Engineer: The target is the SMI1/KNR4 family protein SUKH-1: MSGFEDCRRADFRWRSLHIGRSSAMLSRMNNWTSGFTQSELDRAQERYDIRFPPDLAALLLDRSPVGGYNWNADDHRIQEMLAWPTELLLFDVDENGLWWPGWGERPAEKGARQEVVRDAVRQVRKLIPLLGHRFIPQTPEIAGNPVFSMHGFDTIYYGANLIEYFENEFGGTHLIGETRYVPFWSDIVDW

The starting design is a 91-residue minibinder: MKFEEVAKKRGLTEEQLKKRIERLLEFGLSLDEVFAVYYRKSAEEAKTLEDMEEALKDFAEFMKKVGYKNLKFEVEEGEYPGKFAFKVVEE

This is the structural model for those sequences.
């Protein structure tokens, strides 16, 4: 199953969730604005060198969260947020003296420490900003990637998948459960 | 995990850990989110409401080091078996 059928399954889940919630549906309607065209998303993916996971792509074709990003217009905000995960790790390393044990011994020189951080982050694909400091990984390129809330070494899961994430974000409660392992970022969360 | 154990694991003094948690709150994290930073594993391993309440009680004790003396929490079973919804508030 590929192409349209995969997209329909993702659309069905969002539509079912939307339709089946009376009070939460009103809250979600207040929390959402119009989605994007495929052409708009294609241009964003090229511009920022990213690939939206299938469930995020399906969502953005249908709707966009209030407070999220206009992928056609918010270039400065998007560039800033694409850099956020790296910048917060660098701040923790440089200013707070933190060092993740998976990197081995902390180098004495600041430039060497920064290089370790930047290289580690470059080994994985960019995280895609959703809303505020919430991010979803591009890989694996299938539905069901977890959403992170990015706070340097205090990064957490904010949802085991996009549906749980928006239930947490807009519902005001947290569901915490089993999450898919994501190389590097899951190791940071588990530290 | 106790406050001093978390600080030691991260190579921080207790004062540094306290200030770090204060920064998270200043960035706008809720008490629920701070719980998720330090107690996620406990929440994931919970099988009953009592397990979640115990984790939240441990978190309340943990946060006394930050100056939160009267944390209140609500917990209930979520939409799926083995999942819990919770909320932490300061009284």
């Amino acid at each position: 199953m590929s192409g349209f059928e995969d997209c329909r399954r993702a659309d069905f889940r969002w539509r079912s969730l939307h339709i089946g919630r009376s009070s939460a549906m009103l809250s979600r309607m207040n929390n959402w604005t119009s989605g994007f065209t495929q052409s708009e998303l294609d241009r964003a993916q090229e511009r920022y060198d990213i690939r939206f996971p299938p469930d995020l792509a399906a969502l953005l074709l249908d709707r966009s969260p209030v407070g999220g990003y206009n992928w056609n217009a918010d270039d400065h905000r998007i560039q800033e947020m694409l850099a956020w995960p790296t910048e917060l790790l660098l701040f923790d390393v440089d200013e707070n003296g933190l060092w993740w044990p998976g990197w081995g011994e902390r180098p004495a020189e600041k430039g060497a420490r920064q290089e370790v951080v930047r290289d580690a982050v470059r080994q994985v694909r960019k995280l895609i900003p959703l809303l505020g400091h919430r991010f979803i990984p591009q890989t694996p390129e299938i539905a069901g990637n977890p959403v992170f809330s990015m706070h340097g070494f205090d990064t957490i899961y904010y949802g085991a998948n996009l549906i749980e994430y928006f239930e947490n974000e807009f519902g005001g409660t947290h569901l915490i459960g089993e999450t898919r392992y994501v190389p590097f970022w899951s190791d940071i969360v588990d530290w | 995990m106790k406050f001093e154990e978390v600080a030691k694991k991260r190579g921080l003094t207790e004062e540094q850990l306290k200030k770090r948690i204060e920064r998270l709150l200043e960035f706008g994290l809720s008490l629920d989110e701070v719980f998720a930073v330090y107690y996620r594993k406990s929440a994931e391993e919970a099988k009953t409401l009592e397990d979640m309440e115990e984790a939240l009680k441990d978190f309340a004790e943990f946060m006394k080091k930050v100056g939160y003396k009267n944390l209140k929490f609500e917990v209930e079973e979520g939409e799926y078996p083995g999942k819990f919804a919770f909320k932490v508030v300061e009284e």

Where do they meet?

Analyst: The structures and the effect of every edit come from computational prediction, not measurement. The site mixes acidic target residues, Asp92, Asp154 and Asp190, with nonpolar surface at Leu98, Ile156 and Trp191. Binder Arg10, Arg20 and Arg40, each on a different helix, pair with those acids, while binder Glu33 pairs with target Arg134.

Engineer: Each round is compared with the parent sequence, the best design so far. What does Phe86Leu do?

Analyst: Binder Phe86, in strand 2, only grazes target Thr173 and His174. Predicted affinity is essentially unchanged, so the parent sequence stays. The binder shifts and the leucine finds no steady partner, suggesting that the ring contributes little here.

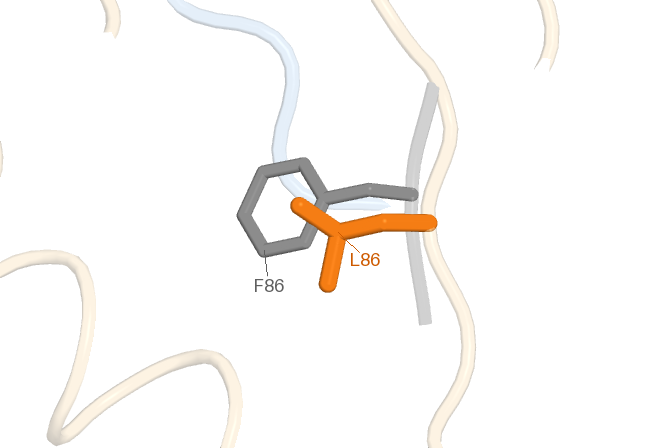
Phe86Leu, with the old binder laid onto the new pose, shows the old side chain in gray and the new in orange; target residues, blue in close-ups, are too distant to appear. In every panel, a dashed line is a polar contact in that particular model; the text follows the consensus of the predictions, so the two can differ.

Engineer: What about Leu12Met + Glu79Ala?

Analyst: Both sit in binder loops, Leu12 against target Leu98 and Glu79 near the like charge of target Glu167. Predicted binding is weaker, with no reliable placement for the binder. Removing a repulsion should help, so methionine may fit less well, but neither edit is isolated.

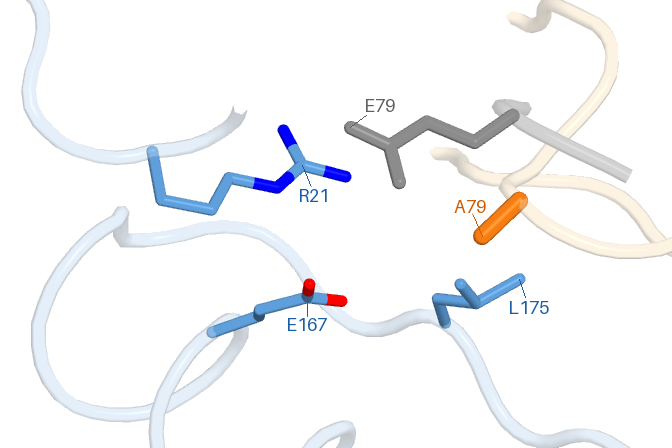
Glu79Ala is shown with target Arg21, Glu167 and Leu175.

Engineer: And Arg40Lys + Lys83Met?

Analyst: Binder Arg40, in helix 3, forms a salt bridge with target Asp190 and rests on Tyr157 and Val189. Binder Lys83, in a loop, brushes target Glu164 and Gly177. This variant is expected to be a weaker binder, and its position is uncertain. Lysine keeps the charge, so arginine's reach and flat tip may matter, unless Lys83Met is responsible.

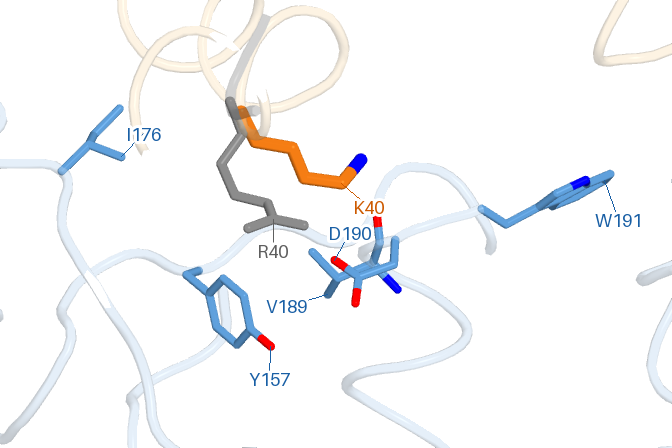
Arg40Lys, laid onto the earlier pose, is shown with target Tyr157, Val189 and Asp190.

Engineer: How does Tyr38Lys + Phe84Trp fare?

Analyst: Binder Tyr38, in helix 3, lightly touches target Asp154, and binder Phe84, in strand 2, skims target His174 and Leu175. Predicted affinity decreases, and no clear binding arrangement emerges. Such marginal contacts do not explain the loss.

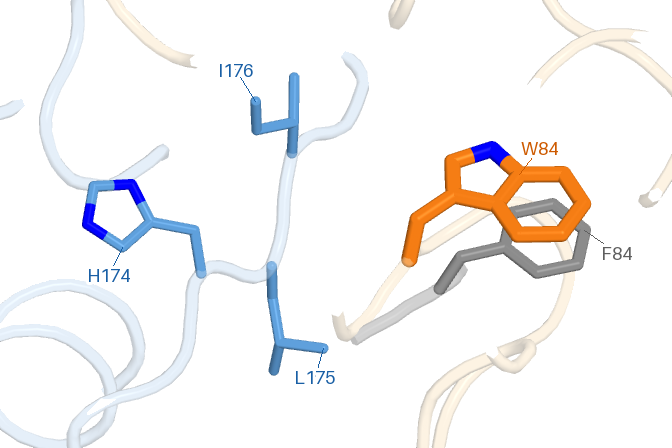
Phe84Trp, laid onto the earlier pose, appears beside target His174, Leu175 and Ile176.

Engineer: What happens with Arg20Val + Lys41Gln?

Analyst: Binder Arg20, in helix 2, bridges target Asp92 and Asp154, while binder Lys41, in helix 3, lies against target Asp190. Predicted binding is much weaker, without a dependable pose. Losing two positive charges that face acids is a plausible cause, and valine cannot replace either salt bridge.

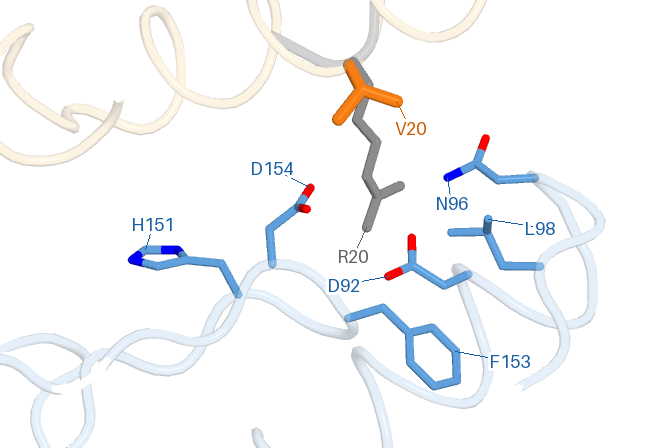
Arg20Val, laid onto the earlier pose, is shown with target Asp92, His151 and Asp154.

Engineer: And Leu29His + Arg40Leu?

Analyst: Binder Leu29, in a loop, leans on target His151, and binder Arg40 pairs with target Asp190. Predicted affinity decreases, leaving the new contacts unresolved. Either the more polar side chain at 29 or the missing charge at 40 could account for it.

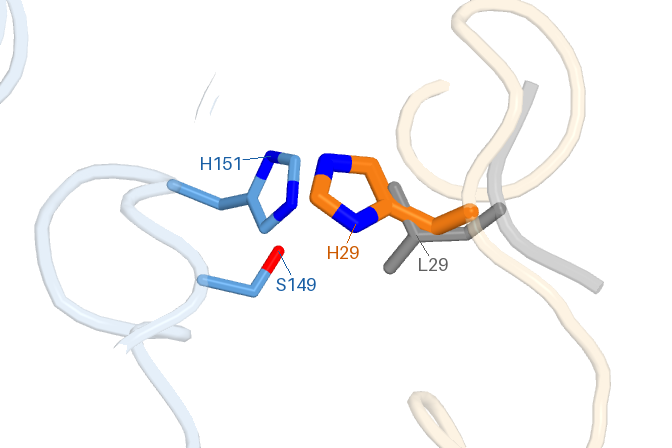
Leu29His, laid onto the earlier pose, appears with target Ser149 and His151.

Engineer: What does Lys41Asn do alone?

Analyst: It replaces the binder lysine lying against target Asp190. Predicted affinity decreases sharply, and the binder cannot be placed with confidence. Lys41 evidently matters in this parent sequence even without a salt bridge, perhaps because a long, positive side chain suits the acidic surroundings.

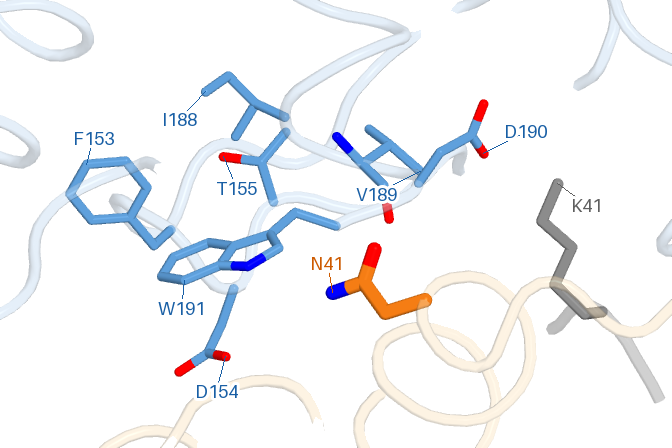
Lys41Asn, laid onto the earlier pose, is shown with target Asp154, Asp190 and Trp191.

Engineer: How about Leu24Arg?

Analyst: Binder Leu24, in helix 2, sits against target Asp154. The variant is expected to be a weaker binder and has no well-defined pose. An arginine near an acid looks attractive, but this spot may need compact nonpolar packing, and binder Arg10 and Arg20 already engage that acid.

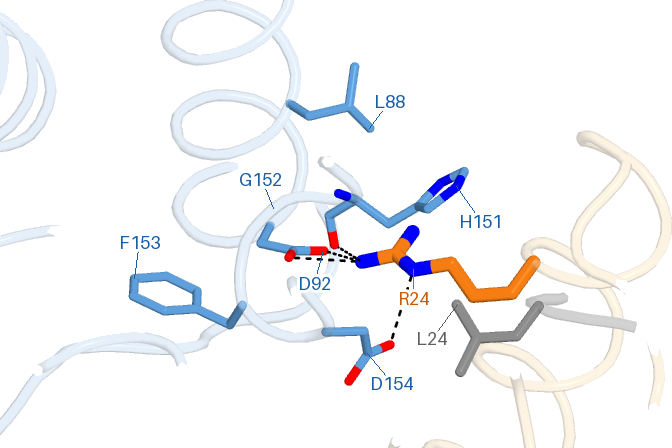
Leu24Arg is shown with target Asp92, His151 and Asp154.

Engineer: What comes of Arg20Tyr + Phe84Leu?

Analyst: Binder Arg20 holds target Asp92 and Asp154, whereas binder Phe84 only brushes target His174 and Leu175. Predicted binding is weaker, with the geometry uncertain. Tyrosine, like valine, lacks the charge for those salt bridges, a likely explanation although both come with a second edit.

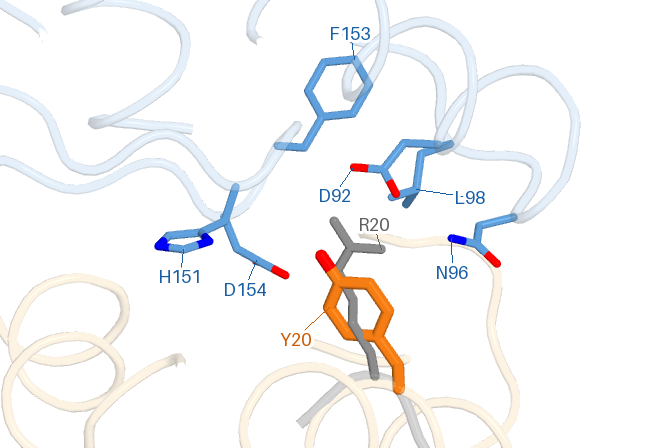
Arg20Tyr, laid onto the earlier pose, appears with target Asp92, Asn96 and Asp154.

Engineer: And Arg10Asp + Leu12Phe + Lys41Tyr?

Analyst: Binder Arg10, in helix 1, pairs with target Asp154 and lies on Trp191. Binder Leu12 and Lys41 touch target Leu98 and Asp190, respectively. Predicted affinity decreases, and no trustworthy pose results. The new aspartate may repel target Asp154, though the two added rings could also contribute.

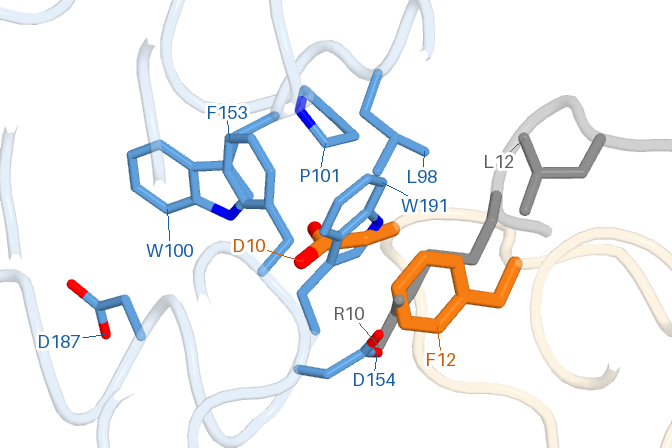
Arg10Asp + Leu12Phe, laid onto the earlier pose, is shown with target Leu98, Asp154 and Trp191.

Engineer: What about Asp32Leu + Glu33Asp + Phe86Tyr?

Analyst: In binder helix 3, Asp32 has no steady partner, while Glu33 pairs with target Arg134, touches Ile156 and hydrogen-bonds to Tyr158. Binder Phe86 grazes target Thr173 and His174. Predicted binding is weaker, and the new contacts are unclear. Aspartate may be too short to stand in for Glu33, but the three effects cannot be separated.

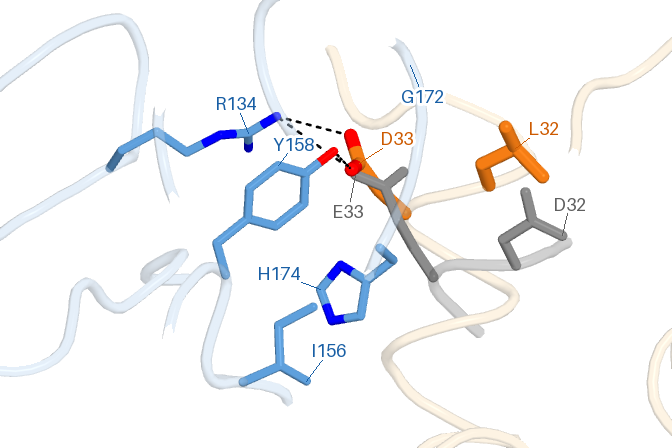
Asp32Leu + Glu33Asp is shown with target Arg134, Ile156, Tyr158 and His174.

Engineer: How does Leu29Asn + Lys41Asp + Ala85Ile do?

Analyst: Binder Leu29 meets target His151, binder Lys41 meets target Asp190, and binder Ala85, in strand 2, skims target Thr173 and His174. This is expected to be a weaker binder, with no settled placement. An acid facing Asp190 and reduced packing on His151 are both possible causes.

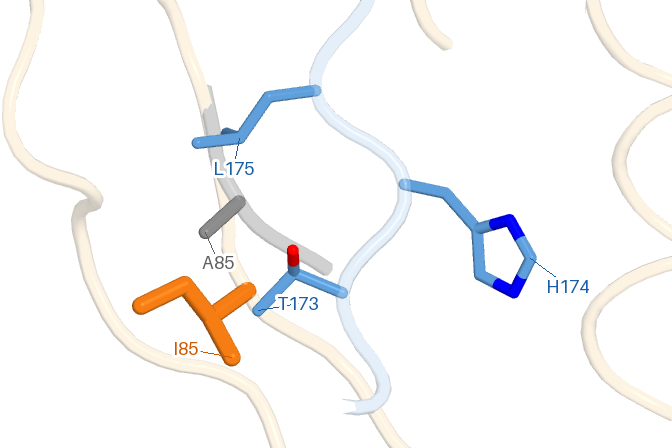
Ala85Ile appears beside target Thr173, His174 and Leu175.

Engineer: And Arg10Ile + Arg40Lys?

Analyst: These binder arginines form salt bridges with target Asp154 and Asp190, respectively. Predicted affinity decreases greatly, and the pose is unreliable. The loss exceeds that of Arg40Lys + Lys83Met, which hints that Arg10 matters in its own right.

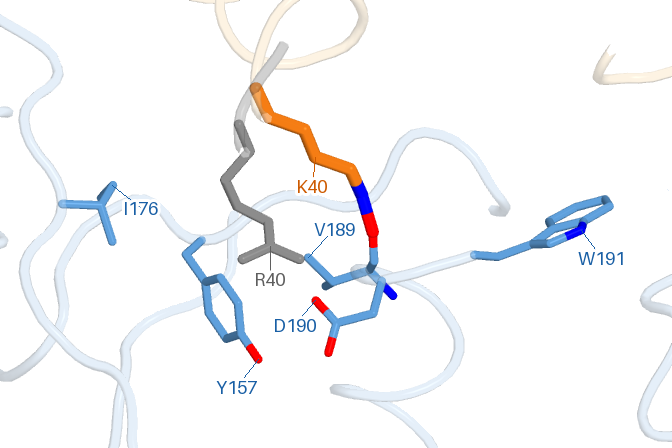
Arg40Lys is shown with target Tyr157, Val189, Asp190 and Trp191.

Engineer: What does Arg23Glu do?

Analyst: Binder Arg23, in helix 2, makes only glancing contact with target Asn96. Predicted binding is much stronger, and this becomes the parent sequence. The binder shifts, with Glu23 resting on target Phe91 and hydrogen-bonding to Asn96, while binder Arg20 gains a hydrogen bond to the target His151 backbone. Glu23 also lies near the like charge of target Asp92, so the gain may come from the new seating more than from charge matching.

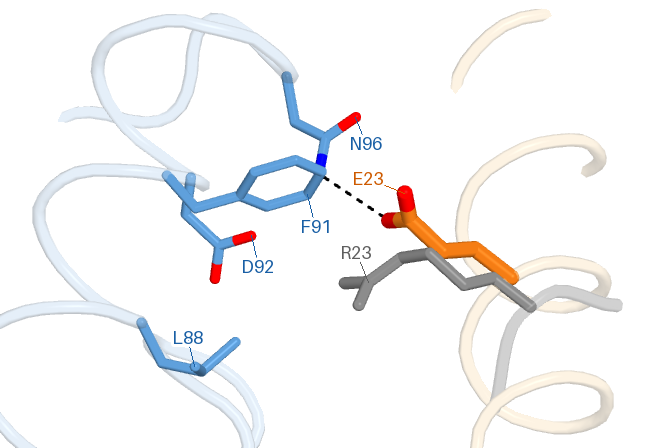
Arg23Glu is shown with target Leu88, Phe91, Asp92 and Asn96.

Engineer: How about Leu25Ile + Glu79Ala + Phe86Tyr?

Analyst: Binder Leu25, in helix 2, has no steady target contact. Binder Glu79 is near target Glu167, and binder Phe86 now rests on target His174. Predicted affinity increases, and all three edits are carried forward. Ile25 still has no partner, Ala79 brushes target Leu175, and Tyr86 stays on His174. Binder Tyr80 gains a hydrogen bond to target Glu164 and contact with Gly177. Relieving repulsion may let that loop settle, but no edit earns sole credit, and two of them also appear in variants with weaker predicted binding.

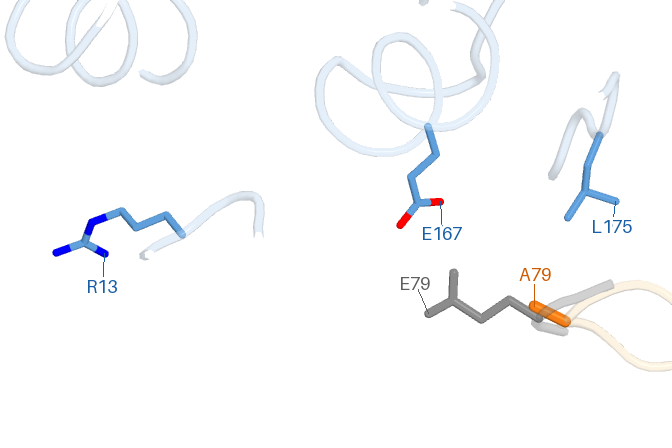
Glu79Ala is shown with target Arg13, Glu167 and Leu175.

Engineer: And Ala36His?

Analyst: Binder Ala36, in helix 3, nestles against target Ile156 and His174. The variant is expected to be a weaker binder, so alanine stays. Histidine keeps both contacts and adds target Ile176, so lost contacts are not the explanation. A bulky polar ring may be costly to bury here.

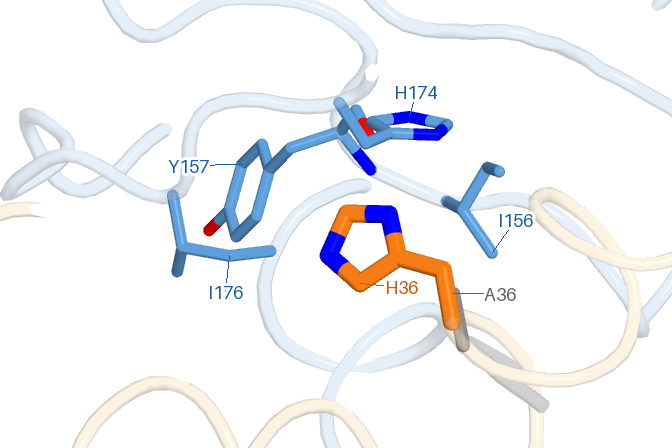
Ala36His appears among target Ile156, Tyr157, His174 and Ile176.

Engineer: What happens with Leu29Phe + Val89Glu?

Analyst: Binder Leu29 touches target His151, while binder Val89, in strand 2, has no steady partner. Predicted binding is stronger, and both edits join the parent sequence. Phe29 spreads across target His133, Met150 and His151, whereas Glu89 remains unengaged. Binder Glu23 gains a hydrogen bond to target His151, and binder Phe27 reaches target Trp84. Broader aromatic packing is the likelier cause, though it is not tested alone.

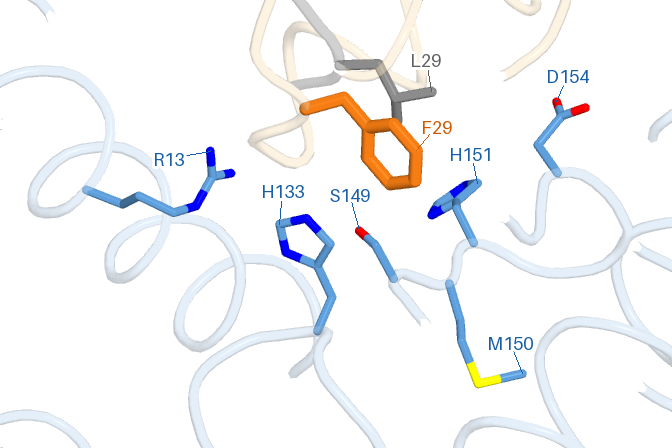
Leu29Phe is shown with target His133, Met150 and His151.

Engineer: And Arg20Lys + Phe27Gln?

Analyst: Binder Arg20 engages target Asp92, Asp154 and the His151 backbone. Binder Phe27, also in helix 2, lies against target Trp84, His133 and His151. Predicted affinity decreases, so neither edit is kept. In a shifted pose, Lys20 retains both salt bridges, while Gln27 touches His151 and makes a backbone hydrogen bond with His133 but loses Trp84. Binder Glu23 and Glu33 lose their hydrogen bonds to target His151 and His133, respectively. The missing ring may be the main cost, though the lysine could share in it.

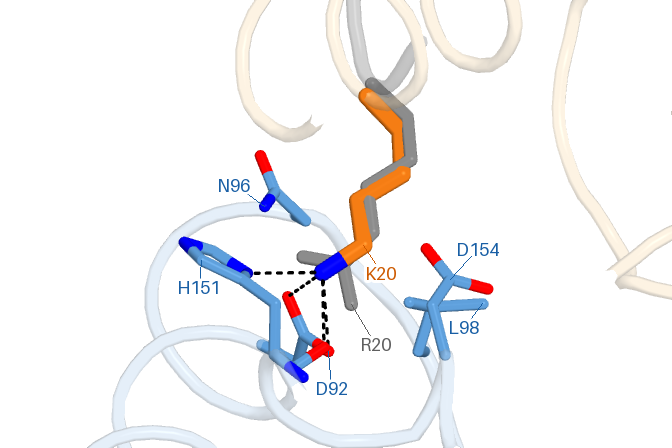
Arg20Lys, with the old binder laid onto the new pose, is shown with target Asp92, His151 and Asp154.

Engineer: Which design ranks highest overall?

Analyst: The one carrying Arg23Glu + Leu25Ile + Leu29Phe + Glu79Ala + Phe86Tyr + Val89Glu. It has a confidently modelled interface and is expected to be a much stronger binder than the start: MKFEEVAKKRGLTEEQLKKRIEELIEFGFSLDEVFAVYYRKSAEEAKTLEDMEEALKDFAEFMKKVGYKNLKFEVEEGAYPGKFAYKVEEE

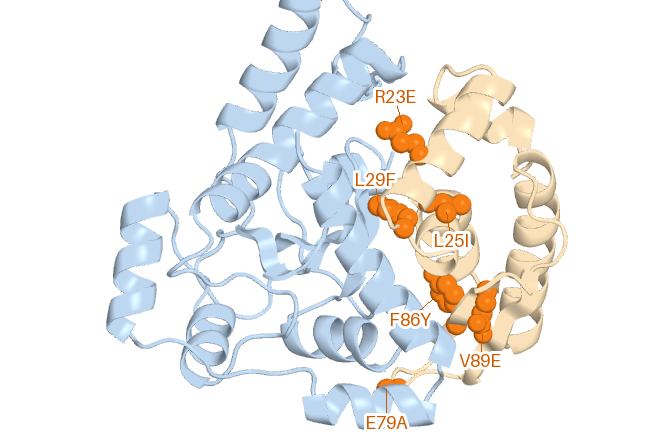
The final complex shows the target in pale blue and the binder in pale orange, with side chains that differ from the start as orange spheres.

Engineer: So what does this target want from a binder?

Analyst: The predictions favor long charged side chains at the salt bridges: binder Arg10 and Arg20 on target Asp154, Arg20 also on target Asp92, binder Arg40 on target Asp190, and binder Glu33 on target Arg134. They favor glutamate at binder position 23, which ends up hydrogen-bonded to target His151, and lysine at 41, although that preference is seen only in the starting design.

Around target His151, they favor nonpolar packing from binder Leu24, Phe27 and Phe29. Binder Leu12 covers target Leu98, while binder Tyr80 and Tyr86 combine ring packing with hydrogen bonds at target Glu164 and His174.

Single edits argue against arginine at binder position 24, histidine at 36 and asparagine at 41. Combined edits suggest, less firmly, avoiding shortened or neutralized salt-bridge partners, polar replacements at 27 and 29, and an acid at 79 facing target Glu167.